# A helical minibinder against the ribosomal silencing factor RsfS

Target, RsfS from Opitutales: MEFEEFSEELLNILKATVSALDDRKAEDLKILHVGHISSITDFFVLATGNSDPHLKALINSVARELKDLKVNLLGIDSEQGSGWAVIDAFDVIIHLFLPEQRQFYQLDDLWKDAEFVDPQRFLSVEAGS

Starting binder, 68 residues: SMEDLREISKVRIALIKALAKGKVSPEFEKEKEKALEEAKRLFGKYKASGGAKKSLARRIIEIMKLLQ

Predicted structure:
Amino acid sequence: MEFEEFSEELLNILKATVSALDDRKAEDLKILHVGHISSITDFFVLATGNSDPHLKALINSVARELKDLKVNLLGIDSEQGSGWAVIDAFDVIIHLFLPEQRQFYQLDDLWKDAEFVDPQRFLSVEAGS
Amino acid sequence: SMEDLREISKVRIALIKALAKGKVSPEFEKEKEKALEEAKRLFGKYKASGGAKKSLARRIIEIMKLLQ
């Protein structure tokens, strides 16, 4: 996957999101590039938390990291008990699920022509400093 | 304004959720119809606007197409 067509700002949003989710032990992290097949957004990020408190921690971690980057979040939909939270960062939409809701909705099936992006590409490579 | 963008975001999220719910359960058809009606209202409001509001309204159209 070549990233040269994406702005540095977009790649930084993805890196901050993936790093925050990985640091907080989110499971089944998946990145879908959808910008070439839809004008809805450029990326979906999907992840699974194991409990309502874990989802809340994931939401808070991602939101804090993106606000530290001066990213204006358009909205957060996190009704307690729903098992499905959404963070809207305009060009990136993050979907956080409990395991039952992740399996039930299979959200990524709606975007089967999306290009999968390996999340490990966004986890830090040691800088050698 | 940021309030306009937040309003569009709420509708965008509702449409995405309605699409996923409708895929797995037909009892969510009323929820889908409600989300589609609100999306149509916002599209009409922002279609006559220029700039970022018009561009964001186009993203709403793509979601509505998926629900059809």
């Amino acid at each position: 996957m070549e990233f040269e067509e994406f702005s540095e700002e977009l790649l930084n949003i993805l890196k901050a999101t993936v790093s925050a989710l990985d640091d907080r032990k989110a499971e089944d992290l998946k990145i879908l590039h959808v910008g070439h097949i839809s004008s809805i957004t450029d990326f979906f990020v999907l992840a699974t938390g194991n409990s309502d408190p874990h989802l809340k921690a994931l939401i808070n971690s991602v939101a804090r990291e993106l606000k530290d980057l001066k990213v204006n979040l358009l909205g957060i939909d996190s009704e307690q008990g729903s098992g499905w939270a959404v963070i809207d960062a305009f060009d990136v939409i993050i979907h956080l699920f409990l395991p039952e809701q992740r399996q039930f909705y299979q959200l990524d099936d709606l975007w089967k022509d999306a290009e999968f992006v390996d999340p490990q590409r966004f986890l830090s490579v040691e800088a050698g400093s | 304004s940021m309030e306009d963008l937040r309003e569009i975001s709420k509708v965008r999220i509702a449409l995405i959720k309605a699409l996923a719910k409708g895929k797995v359960s037909p009892e969510f058809e009323k929820e889908k119809e409600k989300a589609l009606e609100e999306a149509k209202r916002l599209f009409g409001k922002y279609k006559a606007s220029g700039g970022a509001k018009k561009s964001l309204a186009r993203r709403i159209i793509e979601i509505m197409k998926l629900l059809q």

The site on RsfS comprised a strand surface (Leu74, Asp77, Trp84, Val86, Asp88 and Ile93), loops bearing Ser39, Ile40 and Phe90, and a helical patch (Phe104, Tyr105 and Leu110). Helix 1 of the starting binder ran across all three, while helix 3 met the loops and target Trp111.

All structures and binding outcomes described here were computed by a predictive model, and none was measured. At each step, a script introduced mutations into the working design, meaning the best design found up to that point.

## The Ser39 loop and the strand surface

Step 1 introduced leucine in place of Gly22 and glutamate in place of Lys40, a pair predicted to be affinity-enhancing. Position 22, in helix 1, had no lasting target contact in either form. In helix 2, where Lys40 had also lacked one, Glu40 hydrogen-bonded to target Ser38, made a backbone hydrogen bond with Ser39 and rested against Ile40. Binder Arg12 and Ile16 gained packing, while Arg59 lost its polar contacts. The new hold on the loop may have explained the gain, although neither mutation was tested alone. Both were kept.

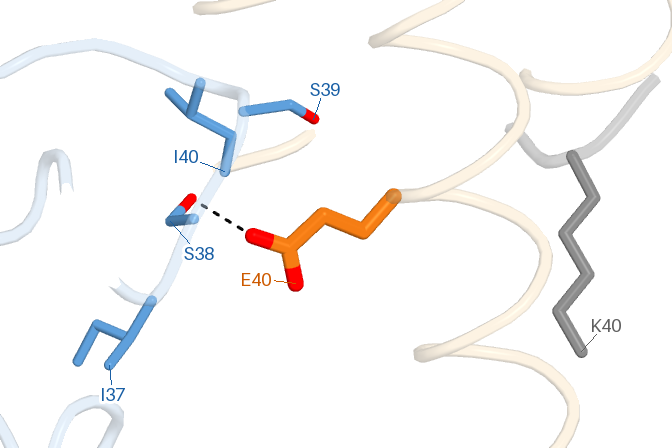
Glutamate (orange) in place of Lys40 (gray) near target Ser38, Ser39 and Ile40 (blue), with the old binder laid onto the new pose. Only one of the repeated predictions is pictured each time, with dashes for its possible hydrogen bonds; the text goes by what most predictions agree on, which may be fewer bonds.

Step 2 put tyrosine in place of Ile13, phenylalanine in place of Lys17 and tyrosine in place of Ala20, leaving the binder severely impaired in predicted binding. The original helix 1 residues had covered target Asp77, Val86 and Trp84, with Lys17 forming a salt bridge to Asp77. The variant could not be placed reliably and was discarded. Three aromatic rings may have overcrowded this closely fitted face.

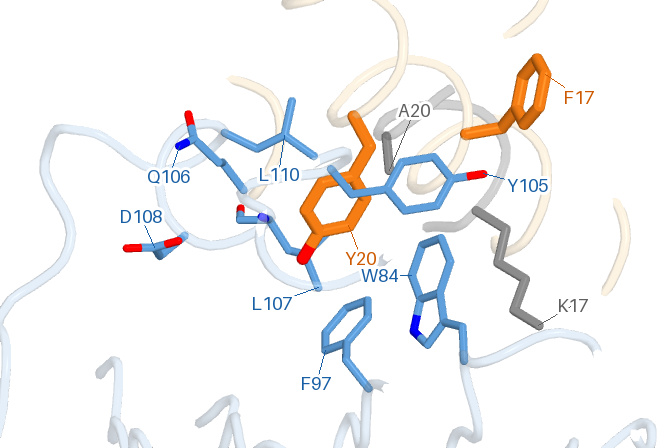
Tyrosine in place of Ala20 and phenylalanine in place of Lys17, laid onto the earlier pose near target Trp84 and Tyr105.

With aspartate in place of Ser9 and tyrosine in place of Leu19, in step 3, engagement with the target was expected to suffer. Ser9 had hydrogen-bonded to target Asp88, whereas Asp9 kept only the packing against Leu74 and plausibly set like charges close together. Position 19 merely grazed the target before and after. The pair was not adopted.

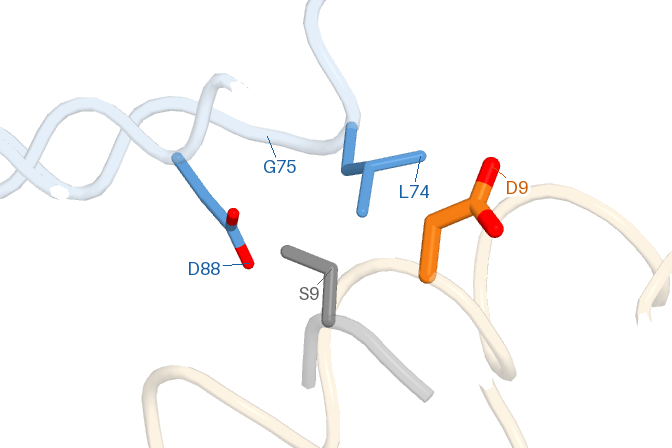
Aspartate in place of Ser9, with target Leu74, Gly75 and Asp88.

For the step 4 variant, with methionine in place of Ile8, the computed strength of binding grew. Neither side chain held a consistent target contact at this helix 1 position, and binder Phe43 and Lys47 lost contacts with target Ser39. The contacts therefore did not explain the gain. Met8 entered the working design.

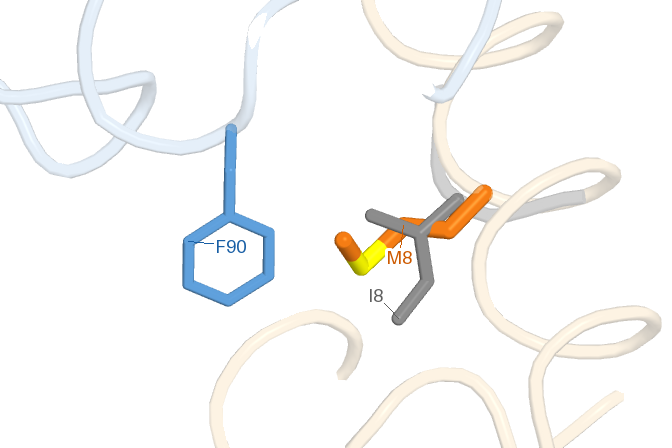
Methionine in place of Ile8, with target Phe90.

Carrying alanine in place of Arg6 and arginine in place of Lys47, the step 5 variant was predicted to bind much like the working design. Lys47, in helix 2, had only skimmed the loops. Arg47 formed salt bridges with target Asp42 and Asp91, hydrogen-bonded to the Ser39 backbone and lay against Ile40 and Thr41. Meanwhile, Ala6 gave up most of the contact with target Leu74. The effects may have cancelled, or the new salt bridges may have been worth little in competition with water. Neither mutation was retained.

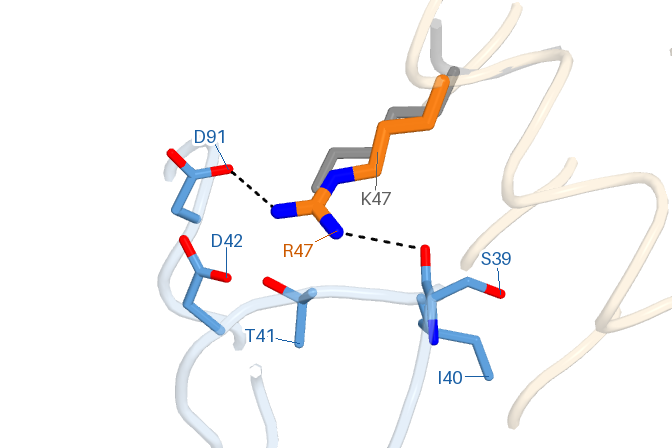
Arginine in place of Lys47, with target Ser39, Asp42 and Asp91.

## The region between Ile40 and Asp88

Step 6, valine in place of Leu5 with lysine in place of Arg12, was modelled as affinity-reducing. Arg12, in helix 1, had hydrogen-bonded to the backbones of target Ile40 and Phe90, paired with Asp88 and packed against Ile40 and Ile93. Lys12 preserved the salt bridge and packing but neither backbone bond, suggesting that charge alone could not replace the branched hydrogen-bonding group of arginine. The shorter Val5 also lost contact with target Phe90 and may have shared the blame. Both were dropped.

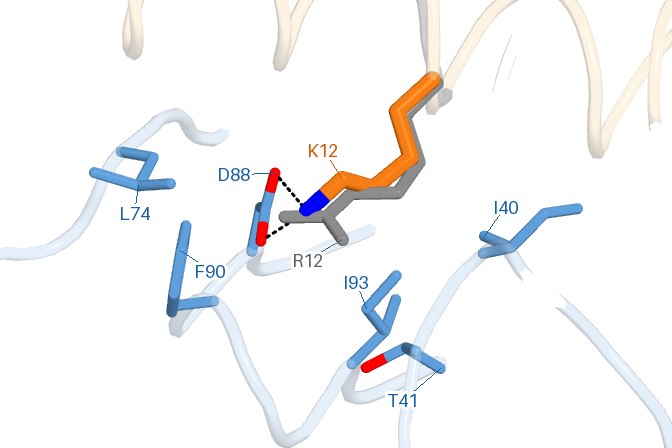
Lysine in place of Arg12, with target Ile40, Asp88, Phe90 and Ile93.

In step 7, carrying histidine in place of Arg12, tyrosine in place of Lys17 and methionine in place of Ala20, the binder was greatly impaired in modelled binding. The mutations removed the salt-bridge partners of target Asp88 and Asp77 and added bulk where alanine had met target Trp84. Any of these could have contributed, but no dependable pose emerged to show which. The working design stood.

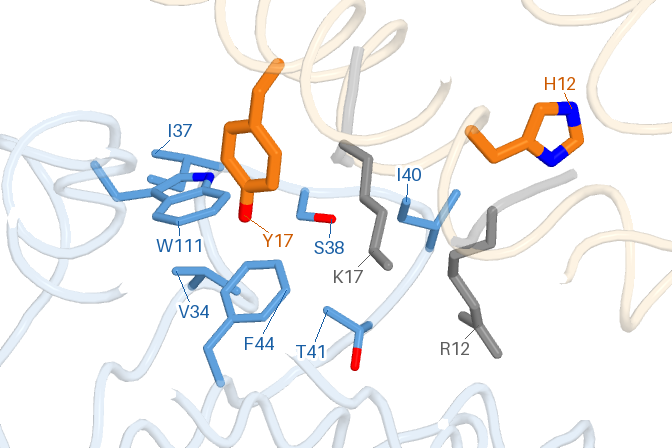
Histidine in place of Arg12 and tyrosine in place of Lys17, with target Ile37, Ile40, Phe44 and Trp111.

When the binder took on only phenylalanine in place of Arg12, in step 8, its predicted engagement fell sharply. Its position on the target became uncertain, and the mutation was rejected. Phenylalanine offers packing surface but neither a charge nor side-chain hydrogen-bond donors, so this isolated change pointed to the importance of the polar links from Arg12 to target Asp88, Ile40 and Phe90.

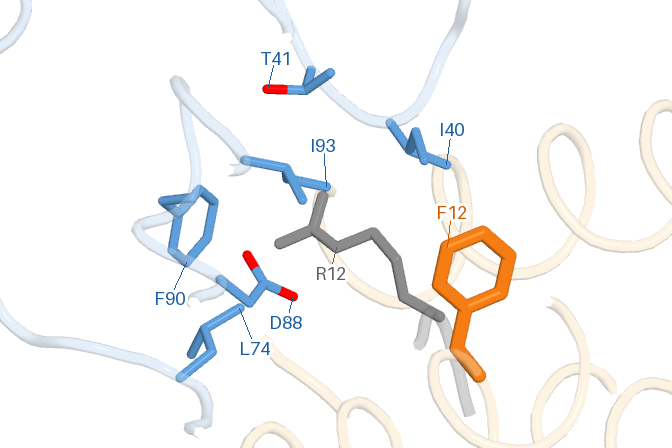
Phenylalanine in place of Arg12, with target Ile40, Asp88 and Phe90.

For serine in place of Ile16, in step 9, the modelled strength of binding shrank. From the middle of helix 1, Ile16 had nestled among target Ile40, Phe44, Ile93 and His95. The small, polar serine made only glancing contact there, probably leaving a largely hydrophobic patch underfilled. Isoleucine was retained.

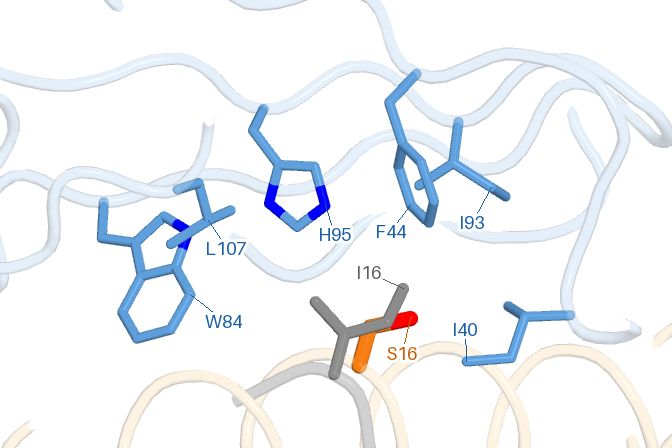
Serine in place of Ile16, with target Ile40, Phe44, Ile93 and His95.

With tyrosine in place of Arg12 and phenylalanine in place of Ile13, the step 10 variant was predicted to be a far weaker binder than the working design. It had no trustworthy pose and was set aside. Loss of the arginine network was a plausible cause, given step 8. The effect of a ring where Ile13 had met target Asp77 and Val86 could not be separated from it.

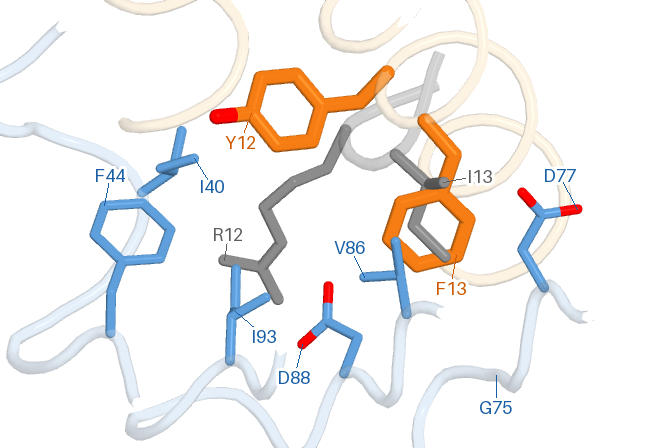
Tyrosine in place of Arg12 and phenylalanine in place of Ile13, with target Asp77, Val86 and Asp88.

## The periphery and the contacts from Asn72 to Trp84

Step 11 placed glutamate in place of Lys32, in helix 2, and was computed to be affinity-enhancing. Neither residue engaged the target consistently. Elsewhere, binder Lys21 gained packing against target Tyr105, and binder Glu40 lost its hydrogen bond to target Ser38. These shifts gave no clear explanation, although an indirect effect of surface charge was possible. Glu32 was carried forward.

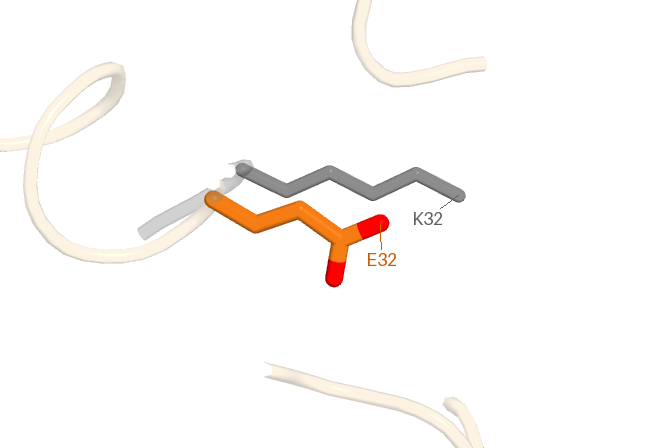
Glutamate in place of Lys32, with no target residue near enough to be drawn.

Carrying leucine in place of Met2, threonine in place of Ile13 and arginine in place of Lys17, the step 12 binder was essentially unchanged in predicted binding. Thr13, branched like isoleucine, still lay against target Asp77 and Val86. Arg17 preserved the Asp77 salt bridge and the Trp84 contacts, and added a hydrogen bond to the Asp77 backbone. Leu2 loosened the contact with target Asn72. Conserved shape and charge apparently made the set tolerable, but it was not adopted.

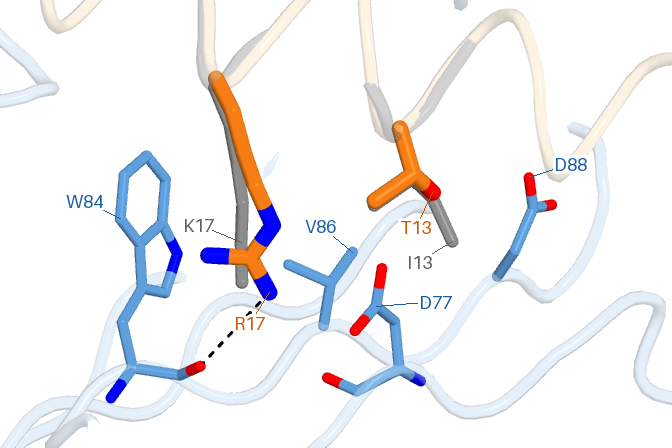
Arginine in place of Lys17 and threonine in place of Ile13, with target Asp77, Trp84 and Val86.

With asparagine in place of Met2, in step 13, engagement was expected to be roughly preserved. At the start of helix 1, packing against target Asn72 gave way to a hydrogen bond with the same residue, seemingly an even trade. Met2 stayed.

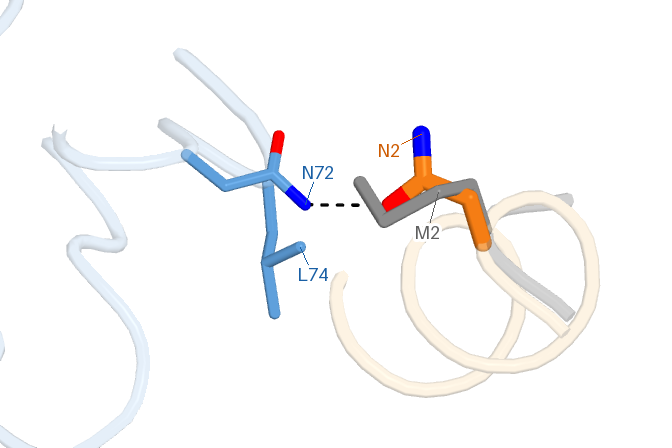
Asparagine in place of Met2, with target Asn72 and Leu74.

Step 14 combined isoleucine in place of Leu5, aspartate in place of Arg12 and tyrosine in place of Val24, and the computed strength of binding dropped steeply. Leu5 had contacted target Leu74, and Val24 had contacted Phe104 and Tyr105. The variant could not be positioned with confidence and was abandoned. Aspartate, short and likely to repel target Asp88, was the leading suspect, though its effect was not isolated.

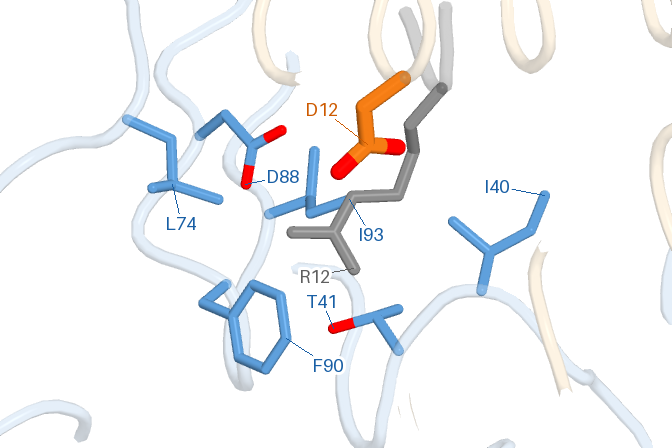
Aspartate in place of Arg12, with target Ile40, Asp88 and Phe90.

Bearing leucine in place of Ile13 and phenylalanine in place of Lys17, the step 15 variant was modelled as a weaker binder than the working design. Leu13 touched target Val86 but no longer Asp77. Phe17 lay against target Asp77, Trp84 and Val86, but lacked the lysine's salt bridge to Asp77 and its hydrogen bond to the Trp84 backbone. Nonpolar contact apparently did not repay these losses, and the pair was rejected.

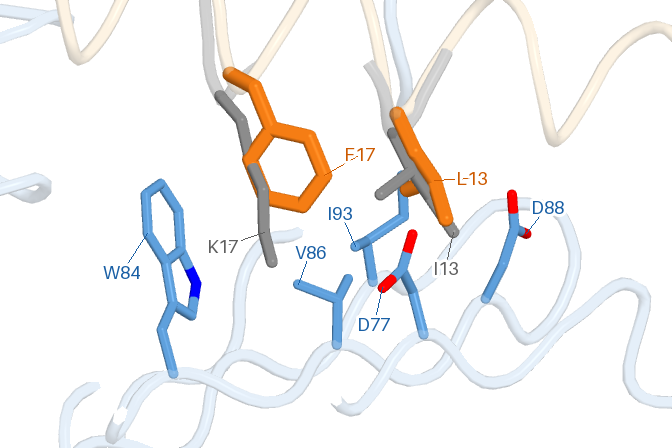
Phenylalanine in place of Lys17 and leucine in place of Ile13, with target Asp77, Trp84 and Val86.

## The Phe104 and Leu74 ends of the site

Step 16 introduced leucine in place of Ala18, alanine in place of Val24 and asparagine in place of Glu29, a set predicted to be affinity-enhancing. Ala24 kept the contact with target Phe104 but lost Tyr105, while binder Met8 came to rest against target Phe90. Position 18 in helix 1 and position 29 in a loop had no stable target contact in either form. Helix 1 may have settled differently, but no single mutation could be credited. All three were kept.

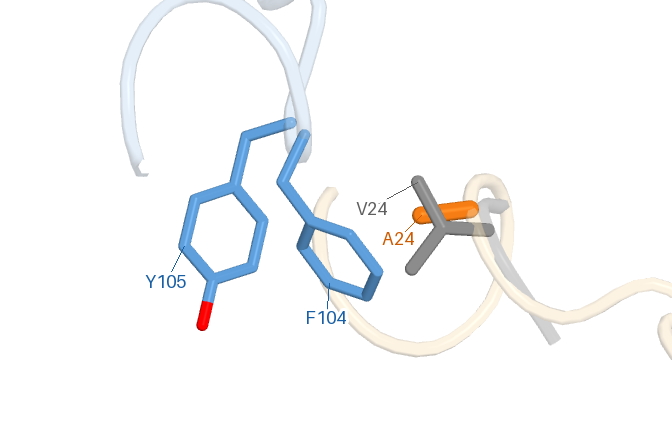
Alanine in place of Val24, with target Phe104 and Tyr105.

In step 17, with tyrosine in place of Leu5 and glutamine in place of Gly44, the binder was impaired in predicted binding. Tyr5 reached target Phe90 as well as Leu74, and Gln44, in helix 2, made firmer contact with target Ser39 than glycine had. Binder Met8, however, lost its contact with Phe90, perhaps displaced by the tyrosine. Neither mutation was carried forward.

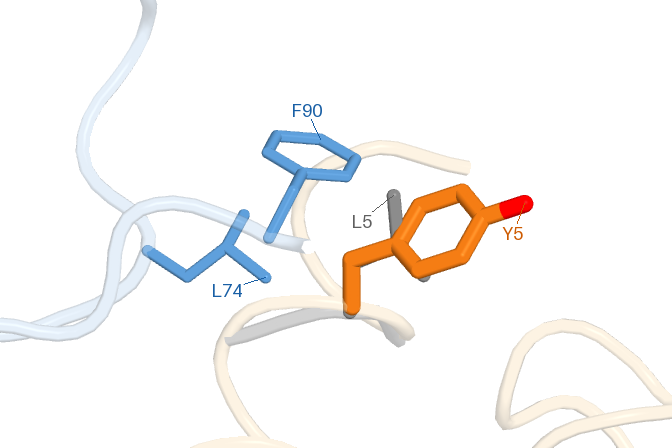
Tyrosine in place of Leu5, with target Leu74 and Phe90.

## The whole interface

The best design overall came from step 16: SMEDLREMSKVRIALIKLLAKLKASPEFNKEEEKALEEAERLFGKYKASGGAKKSLARRIIEIMKLLQ

It carried Met8, Leu18, Leu22, Ala24, Asn29, Glu32 and Glu40. Its interface was modelled with confidence, and its predicted binding was far better than that of the starting design.

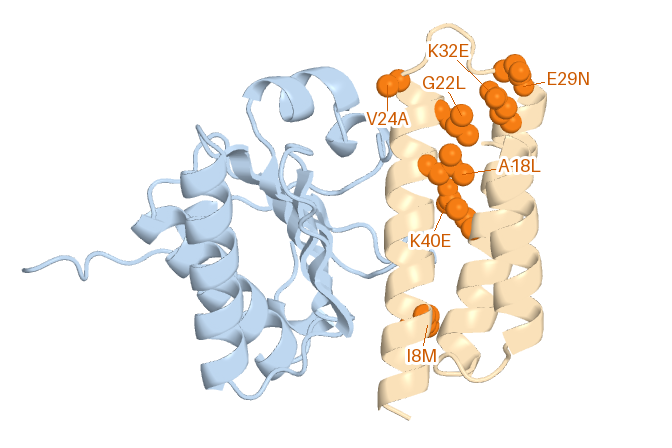
The final complex, with the target in pale blue, the binder in pale orange and side chains differing from the start as orange spheres.

The predictions favored a binder anchored through helix 1. The clearest preference was for arginine at position 12, joining target Asp88 to the backbones of Ile40 and Phe90; every variant that replaced it fared worse. Position 16 favored a hydrophobic side chain large enough to reach target Phe44, Ile93 and His95. Evidence from combined mutations further supported a small hydrogen-bond donor at position 9 facing Asp88, a compact branched residue at 13 over Val86, a positive charge at 17 facing Asp77 and, less certainly, a small residue at 20 against Trp84.

Around this core, the predictions favored methionine at position 8 and glutamate at 32, each tested alone, and glutamate at 40 beside the target's Ser39 loop, tested together with Leu22. Position 2 accepted polar and nonpolar side chains. They disfavored variants that placed aromatic rings at positions 12, 13, 17 or 20, set acidic residues opposite target Asp88, or traded polar anchors for extra packing.